Reshaping a nanobody against RNA pyrophosphohydrolase

The target is a bacterial RNA pyrophosphohydrolase: MSIDLKEKKYRKCVGIMILNQEKKILVGKRIDHPSGFWQMPQGGIDNNEEPEEAVWREMKEEIGTNKAKLIKVSEQWISYDIPQKTLNTLPWGKKYIGQTQKWFAFKFTGDNKDIDVGTKNPEFSEWKWAEMSTMVDNIVPFKRDVYSKILKEFKDIF

The starting nanobody, numbered sequentially along its chain: QVQLVESGGGLVQPGGSLRLSCAASGFAFIKATMNWYRQVPGQGLEWVTSIESDGDTYYADSVKGRFTVSRDNPKSTVSLQMNSLKPEDTGVYYCMAIPDIFDGFFHWGQGTQVTVSS

The two are predicted to dock like this:
């Protein structure tokens, strides 16, 4: 059965790329993934919240600090669909068919000691500064195209 | 480590009630979609109910109006209140977590037995 994709809903989210002085990217190891994928912080935008507000809230919630300076915001929203296997598992109506993300690149202005992934509702078990060249290989496979787009969008800040 | 531990199962007469609980750890519970499934003897796994991170709930037709799912985010628990139980509700009830619906990873509990019998 085919329906008009423009009527399907994408959840609005922000993504966070934080660079250190060596131009390495802050990534977290998802505590809910047994295979240990590494991802940049991201989170949903609350009702009545602008993306610019959401990104600072999510940064604090996920890595425990907001000591960062904004460098660049993505021109477009970058989207991906929920994996079909997941949709098939949920027999009730789908509220969302995917996620659409506005990405924000930052320069980190704190010390490594300021980063604390052990927040109130932790999403990551570990964190590290990762080489740009490892980002696509280390993210969960279905997000690799999105990560390639993000890295291309922000290529000029490296 | 993701952990889901169900409790509250037991033997109950038709028309009775039970309250199941699922204690979760090892993931950001507040962002997760939480689900109950049941294994009925001689049948496959059957979806019973879901509760999304924003509190929206969904029920299988066979349990709607009799079962109520709820979540307690501070305690990282999801509960299933089962009223007006029928022999057809007999089975092993599993808690299932999707910590991030957009990533497609599922985690299952060990299950708790519910028996509805005279």
């Amino acid at each position: 059965m085919s329906i008009d994709l423009k009527e399907k809903k994408y959840r609005k989210c922000v993504g966070i790329m934080i660079l250190n002085q060596e131009k390495k990217i802050l990534v977290g190891k998802r505590i809910d993934h047994p295979s240990g994928f590494w991802q940049m912080p991201q989170g949903g935008i609350d009702n009545n919240e602008e993306p610019e507000e959401a990104v600072w809230r999510e940064m604090k919630e996920e890595i425990g600090t907001n000591k960062a300076k904004l460098i660049k915001v993505s021109e477009q929203w970058i989207s991906y669909d929920i994996p079909q296997k997941t949709l098939n598992t949920l027999p009730w109506g789908k509220k969302y068919i995917g996620q659409t993300q506005k990405w924000f690149a930052f320069k980190f202005t704190g010390d490594n000691k300021d980063i604390d992934v052990g927040t109130k509702n932790p999403e990551f078990s570990e964190w590290k500064w990762a080489e740009m060249s490892t980002m696509v290989d280390n993210i969960v496979p279905f997000k690799r195209d999105v990560y390639s787009k993000i890295l291309k969008e922000f290529k000029d800040i490296f | 480590q993701v952990q889901l531990v169900e409790s509250g199962g037991g033997l109950v007469q038709p028309g009775g009630s039970l309250r199941l609980s699922c204690a979760a750890s090892g993931f950001a519970f507040i962002k997760a979609t939480m689900n109950w499934y049941r294994q009925v003897p001689g049948q496959g796994l059957e979806w019973v109910t879901s509760i999304e991170s924003d509190g929206d709930t969904y029920y299988a037709d066979s349990v709607k109006g009799r079962f109520t799912v709820s979540r307690d985010n501070p305690k990282s628990t999801v509960s299933l209140q089962m009223n007006s139980l029928k022999p057809e509700d007999t089975g092993v009830y599993y808690c299932m977590a999707i910590p991030d619906i957009f990533d497609g990873f599922f985690h299952w509990g060990q299950g708790t037995q519910v028996t509805v019998s005279s």

All structures and outcomes here come from computation, not from experiment.

What effect does N35K+D54E have on binding? The binder's Asn35, in CDR1, grazes the target's Leu90, and Asp54, in CDR2, forms a salt bridge with its Lys95.

Result: Strongly unfavourable, in prediction, with no reliable binding pose. A long, charged lysine may fit poorly beside the greasy leucine, though either replacement could be responsible.

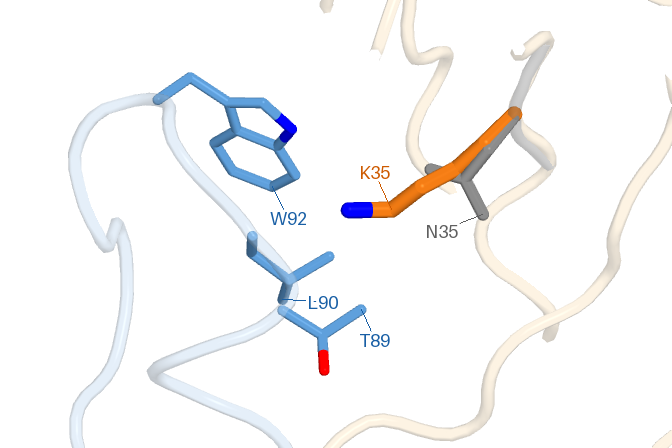
N35K (old side chain gray, new orange), laid onto the earlier pose, with the target's Thr89, Leu90 and Trp92 in blue. Dashes in these pictures mark polar contacts in a single prediction; the discussion ignores those that don't recur across predictions.

How does E52I+D103M+F105N rate as a modification? Glu52, in CDR2, rests against the target's Trp92. In CDR3, Asp103 forms salt bridges with the target's Arg30 and Lys143, and Phe105 meets its His33, Phe37 and Val140.

Result: Harmful, most likely. Ile52 leaves Trp92, and Asn105 gains a backbone hydrogen bond to the target's Asp32 but gives up Phe37 and Val140. Uncharged Met103 cannot keep the salt bridges, a plausible part of the cost.

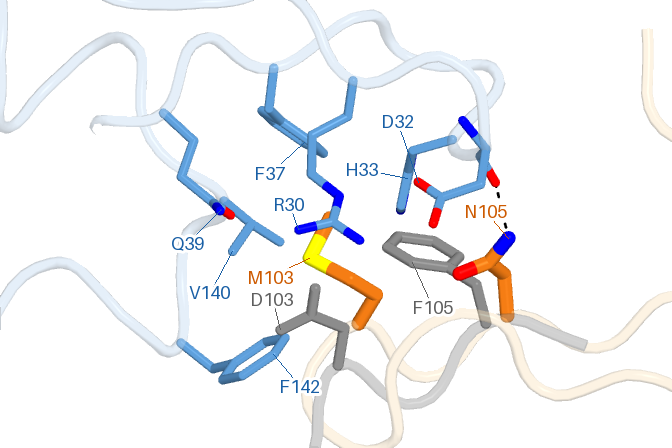
D103M and F105N with the target's Arg30, His33, Phe37 and Val140.

How does I101H+F102V+F105V alter target recognition? In CDR3, Ile101 touches the target's Ile82, Phe102 nestles among its Arg11, Tyr80, Ile82, Tyr96, Gly98 and Gln99, and Phe105 covers the His33 patch.

Result: Predicted recognition worsens, and the pose becomes uncertain. Removing both rings while making position 101 polar probably sacrifices too much hydrophobic contact.

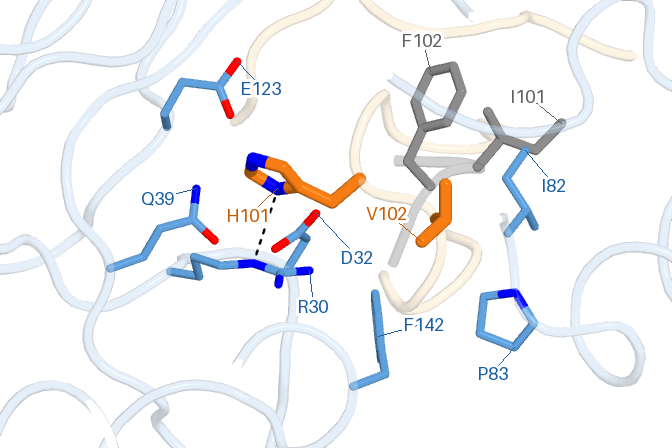
F102V and I101H with the target's Arg30, Ile82, Pro83 and Phe142.

Does S50R+D54S increase binding, decrease it or leave it unchanged? Ser50, in CDR2, lies against the target's Trp92 and hydrogen-bonds to it, while Asp54 pairs with its Lys95.

Result: Predicted binding decreases sharply, and no convincing pose emerges. Arginine may be too bulky for serine's place, and its charge could clash with the target's nearby lysines, but its effect is not isolated.

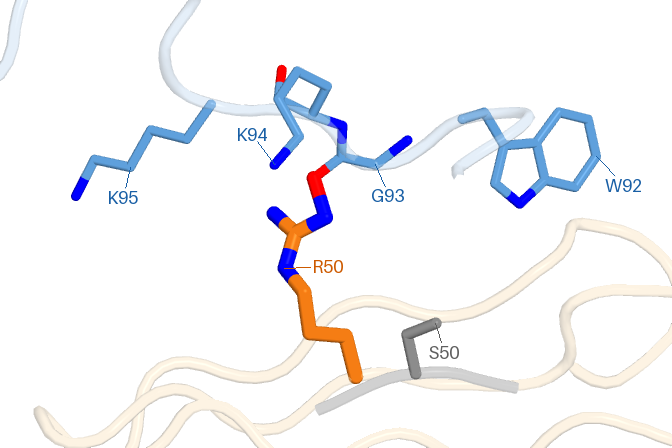
S50R with the target's Trp92, Gly93, Lys94 and Lys95.

What does F106L do to binding? Phe106, in CDR3, leans on the target's helical Thr86 and Thr89.

Result: Favourable. Predicted binding improves, making this the best design so far. Leu106 only skims Thr89, while the binder's Asp103 gains a hydrogen bond to the target's His33 but also nears the like-charged Asp32. The smaller side chain may let the loop settle differently, though the contacts offer no clear explanation.

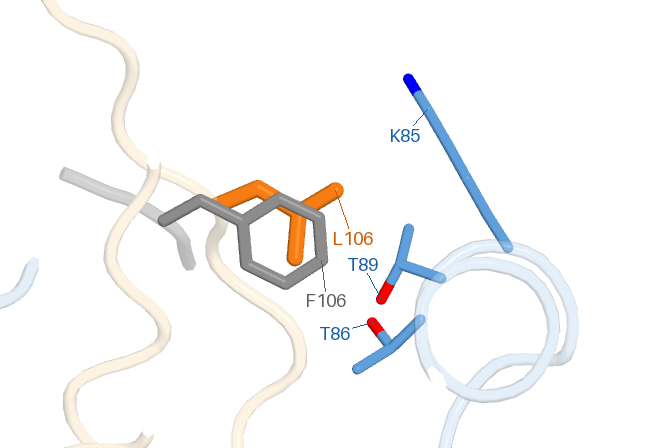
F106L with the target's Lys85, Thr86 and Thr89.

How does T33I rate on top of F106L? The binder's Thr33, in CDR1, contacts the target's Trp92.

Result: Neutral, most likely, and it is not kept. Ile33 turns to the target's Leu90, as does the binder's Ile98, but Asp54 loses its salt bridge. Gain and loss may cancel.

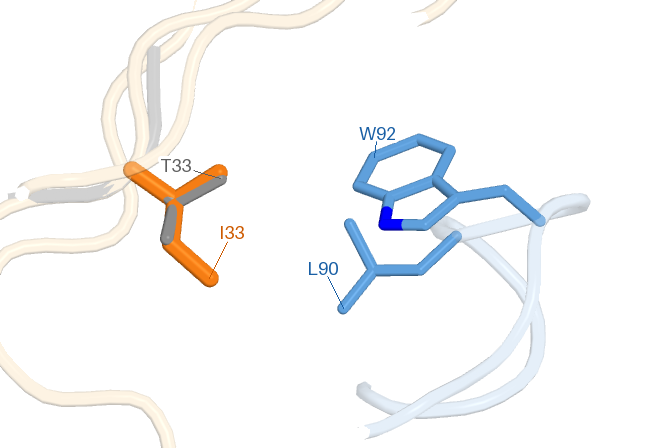
T33I with the target's Leu90 and Trp92.

How does D103E+G104A change recognition? Asp103 engages the target's Arg30, Lys143 and His33, and the backbone of neighbouring Gly104 hydrogen-bonds to its Thr86.

Result: Predicted recognition is essentially unchanged, so neither replacement is adopted. The polar links survive, suggesting that either acid suits this basic patch. Ala104 adds contact with the target's Pro83, Thr86 and Phe142 without evident net benefit.

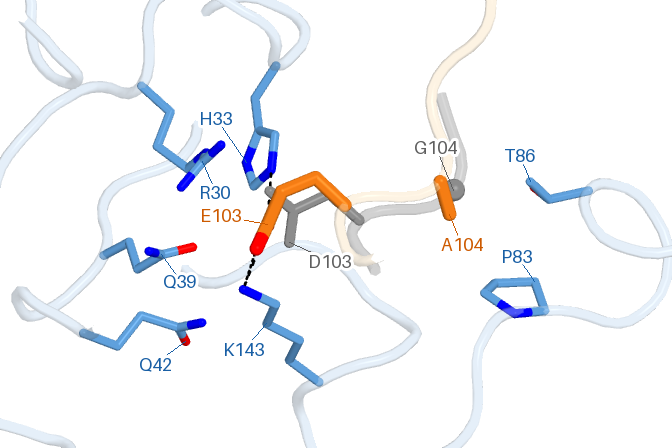
D103E and G104A with the target's Arg30, His33, Thr86 and Lys143.

Does binding rise, fall or hold with I101T+L106V? Ile101 sits against the target's Ile82, and Leu106 brushes its Thr89.

Result: Predicted binding falls steeply, with no dependable pose. Both side chains shrink and one turns polar, which may leave CDR3 too little hydrophobic support.

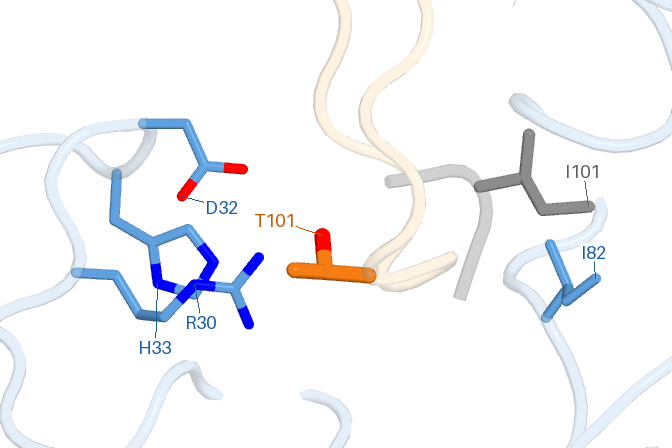
I101T, laid onto the earlier pose, with the target's Arg30, Asp32, His33 and Ile82.

What is the effect of E52V? In the best design so far, Glu52 hydrogen-bonds to the target's Trp92.

Result: Neutral. Predicted binding is about the same, and Glu52 stays. Valine lies against the tryptophan, so nonpolar contact apparently makes up for the hydrogen bond.

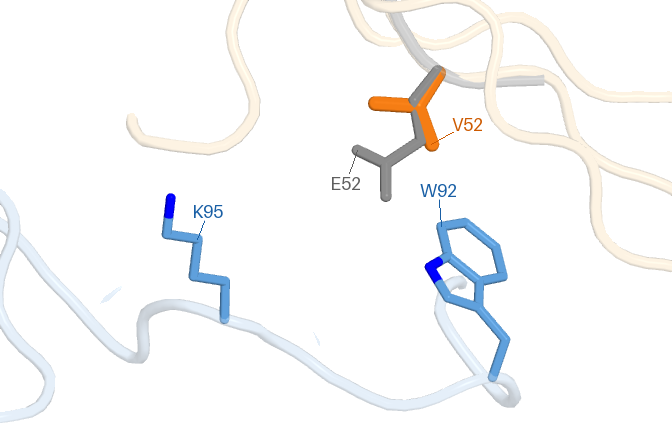
E52V with the target's Trp92 and Lys95.

How should T33I+D103E+L106I be rated? The binder's Thr33 touches the target's Trp92, Asp103 pairs with its Arg30 and Lys143, and Leu106 just reaches its Thr89.

Result: Highly beneficial, most likely, and all three carry forward. Ile33 meets the target's Leu90 and Lys94, Ile106 rests on Thr86 and Thr89, and Glu103 keeps the salt bridges without crowding the acidic Asp32. The binder's Asp54 loses its bridge. T33I and D103E appeared in neutral variants, so the gain may come from Ile106 or from the combination.

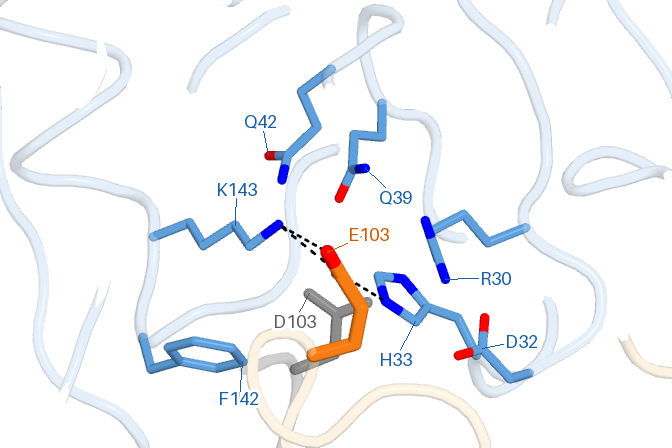
D103E with the target's Arg30, Asp32, His33 and Lys143.

What does E52V+I101L do to recognition? Glu52 now touches the target's Trp92 and forms a salt bridge with its Lys94, while Ile101 contacts its Ile82.

Result: Predicted recognition improves, and this becomes the best design so far. Val52 stays on Trp92 without the salt bridge, and Leu101 stays on Ile82. These contacts do not account for the gain.

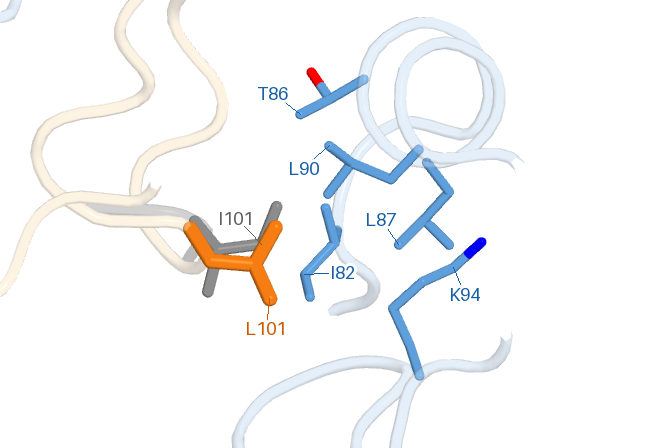
I101L with the target's Ile82, Leu87 and Leu90.

Is binding increased, decreased or unchanged by L101F+F105M? Leu101 adjoins the target's Ile82, and Phe105 lies over its His33, Pro34 and Val140.

Result: Decreased, in prediction. Phe101 spreads to the target's Leu87, Leu90, Lys94 and Tyr96, but Met105 leaves Val140 and the binder's Ile106 comes off Thr89. The added bulk may displace the loop, or the ring at 105 may be missed.

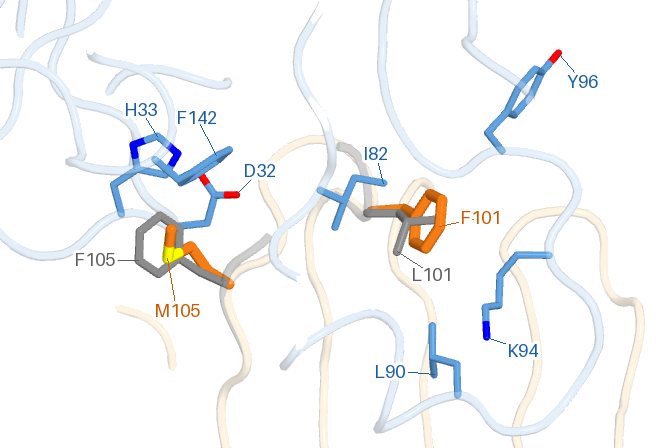
F105M and L101F with the target's His33, Ile82, Leu90 and Tyr96.

How does binding respond to Y58L+F102Y? Tyr58, in CDR2, flanks the target's Trp92. Phe102 fills the pocket by the target's Arg11 and Tyr96, its backbone hydrogen-bonded to Tyr80.

Result: Unfavourably, as predicted binding suffers. Leu58 still reaches Trp92, but Tyr102 loses Tyr96, which the binder's Leu101 picks up, and its Ile33 leaves Leu90. The extra hydroxyl may not suit the pocket, or leucine may cover the tryptophan less well.

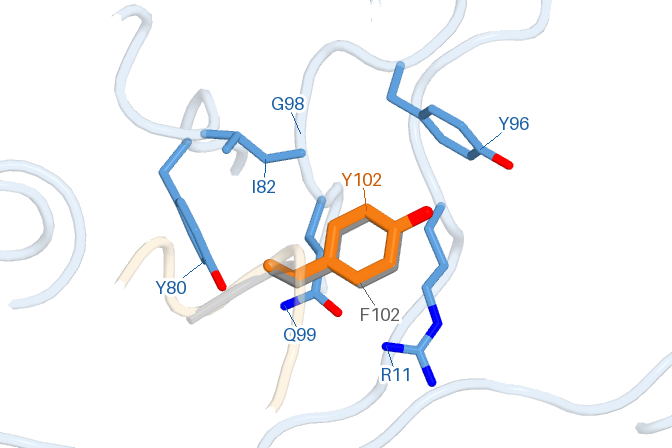
F102Y with the target's Arg11, Tyr80, Ile82 and Tyr96.

What kind of modification is G26V+I98L? Gly26, in CDR1, lightly contacts the target's Ile31, and Ile98, in CDR3, spans its Thr86 and Leu90.

Result: Very harmful, most likely. Val26 presses against Ile31, while Leu98 keeps Thr86 but loses Leu90. Isoleucine's branching may fit better here, although losing glycine's flexibility could also strain CDR1.

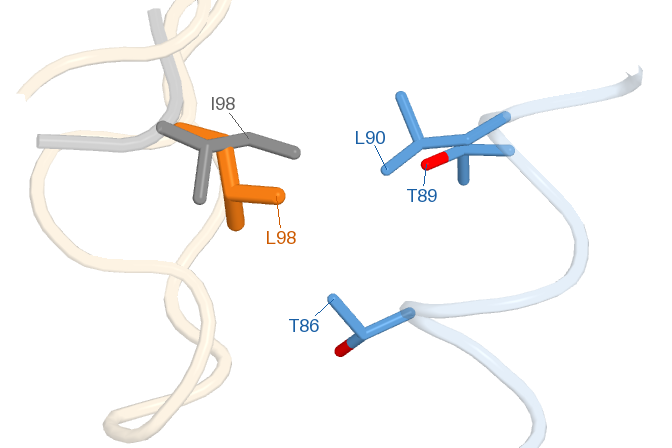
I98L with the target's Thr86, Thr89 and Leu90.

How is recognition affected by F102L alone? Phe102 contacts the target's Arg11, Ile82, Tyr96, Gly98 and Gln99.

Result: Predicted recognition worsens greatly. Leu102 keeps the backbone hydrogen bond to the target's Tyr80 and most neighbours, but loses Tyr96. The pocket seems to need phenylalanine's broad, flat ring, and hydrophobicity alone is not enough.

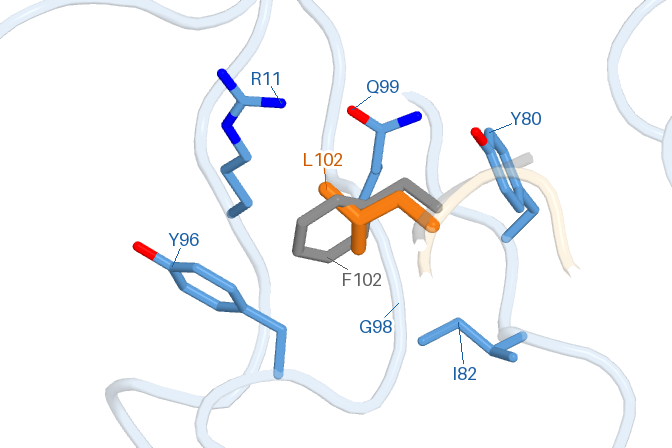
F102L with the target's Arg11, Tyr80, Ile82 and Tyr96.

Does I98V+E103M raise binding, lower it or leave it alone? Ile98 lies across the target's Thr86 and Leu90. Glu103 forms salt bridges with its Arg30 and Lys143 and hydrogen bonds with its His33 and Gln42.

Result: Predicted binding is lower. The shorter Val98 hardly reaches its partners, and Met103 touches Arg30, Val140 and Lys143 without any of those polar links. Either loss could matter.

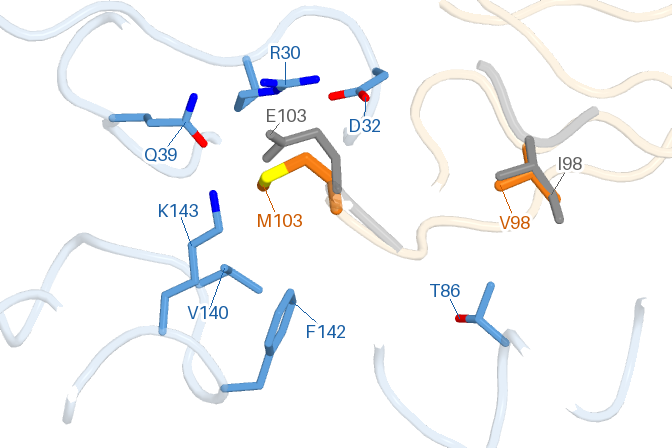
E103M and I98V with the target's Arg30, Thr86, Val140 and Lys143.

What effect does L101I have? Leu101 rests against the target's Ile82.

Result: Neutral. Predicted binding is about the same, and Leu101 stays. Isoleucine makes the same contact, hinting that the earlier gain from E52V+I101L owes more to Val52, although E52V was neutral on an older background.

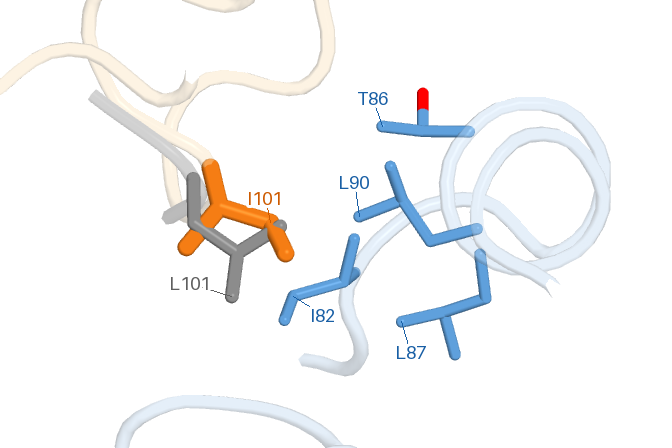
L101I with the target's Ile82, Thr86, Leu87 and Leu90.

The best design overall carries T33I+E52V+I101L+D103E+F106I. It has a confidently modelled interface and is predicted to bind far better than the start.

Its sequence: QVQLVESGGGLVQPGGSLRLSCAASGFAFIKAIMNWYRQVPGQGLEWVTSIVSDGDTYYADSVKGRFTVSRDNPKSTVSLQMNSLKPEDTGVYYCMAIPDLFEGFIHWGQGTQVTVSS

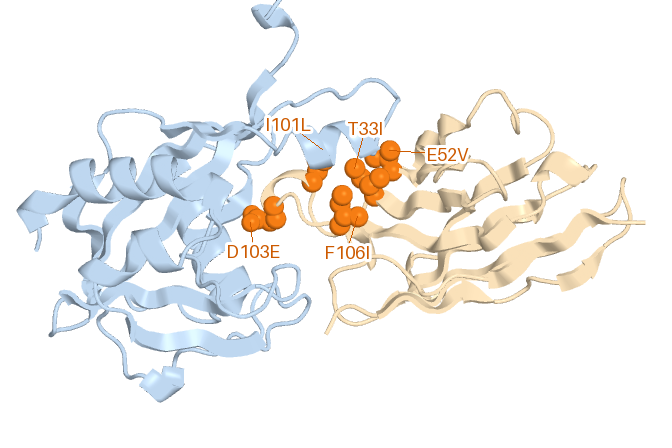
The final complex, target pale blue and binder pale orange, with side chains that differ from the start as orange spheres.

So what does this target want? The predictions favor a largely hydrophobic CDR3 with a well-placed acid. Phe102 in the pocket by the target's Tyr96 has the clearest support, and glutamate or aspartate at 103 suits its Arg30 and Lys143. Around them, the favored choices are leucine or isoleucine at 101 against the target's Ile82, phenylalanine at 105 over its His33 and Val140, and isoleucines at 98 and 106 along its Thr86 helix. The target's Leu90 and Trp92 form another patch, covered by the binder's Ile33, Trp47, small Ser50, Val52 and Tyr58. The binder's salt bridges from positions 52 and 54 appear dispensable.

The predictions argue most directly against leucine at 102. Less certainly, because these replacements come in groups, they disfavor long positive side chains at 35 or 50, polar or aromatic ones at 101, removing the charge at 103, losing the ring at 105, and replacing Ile98.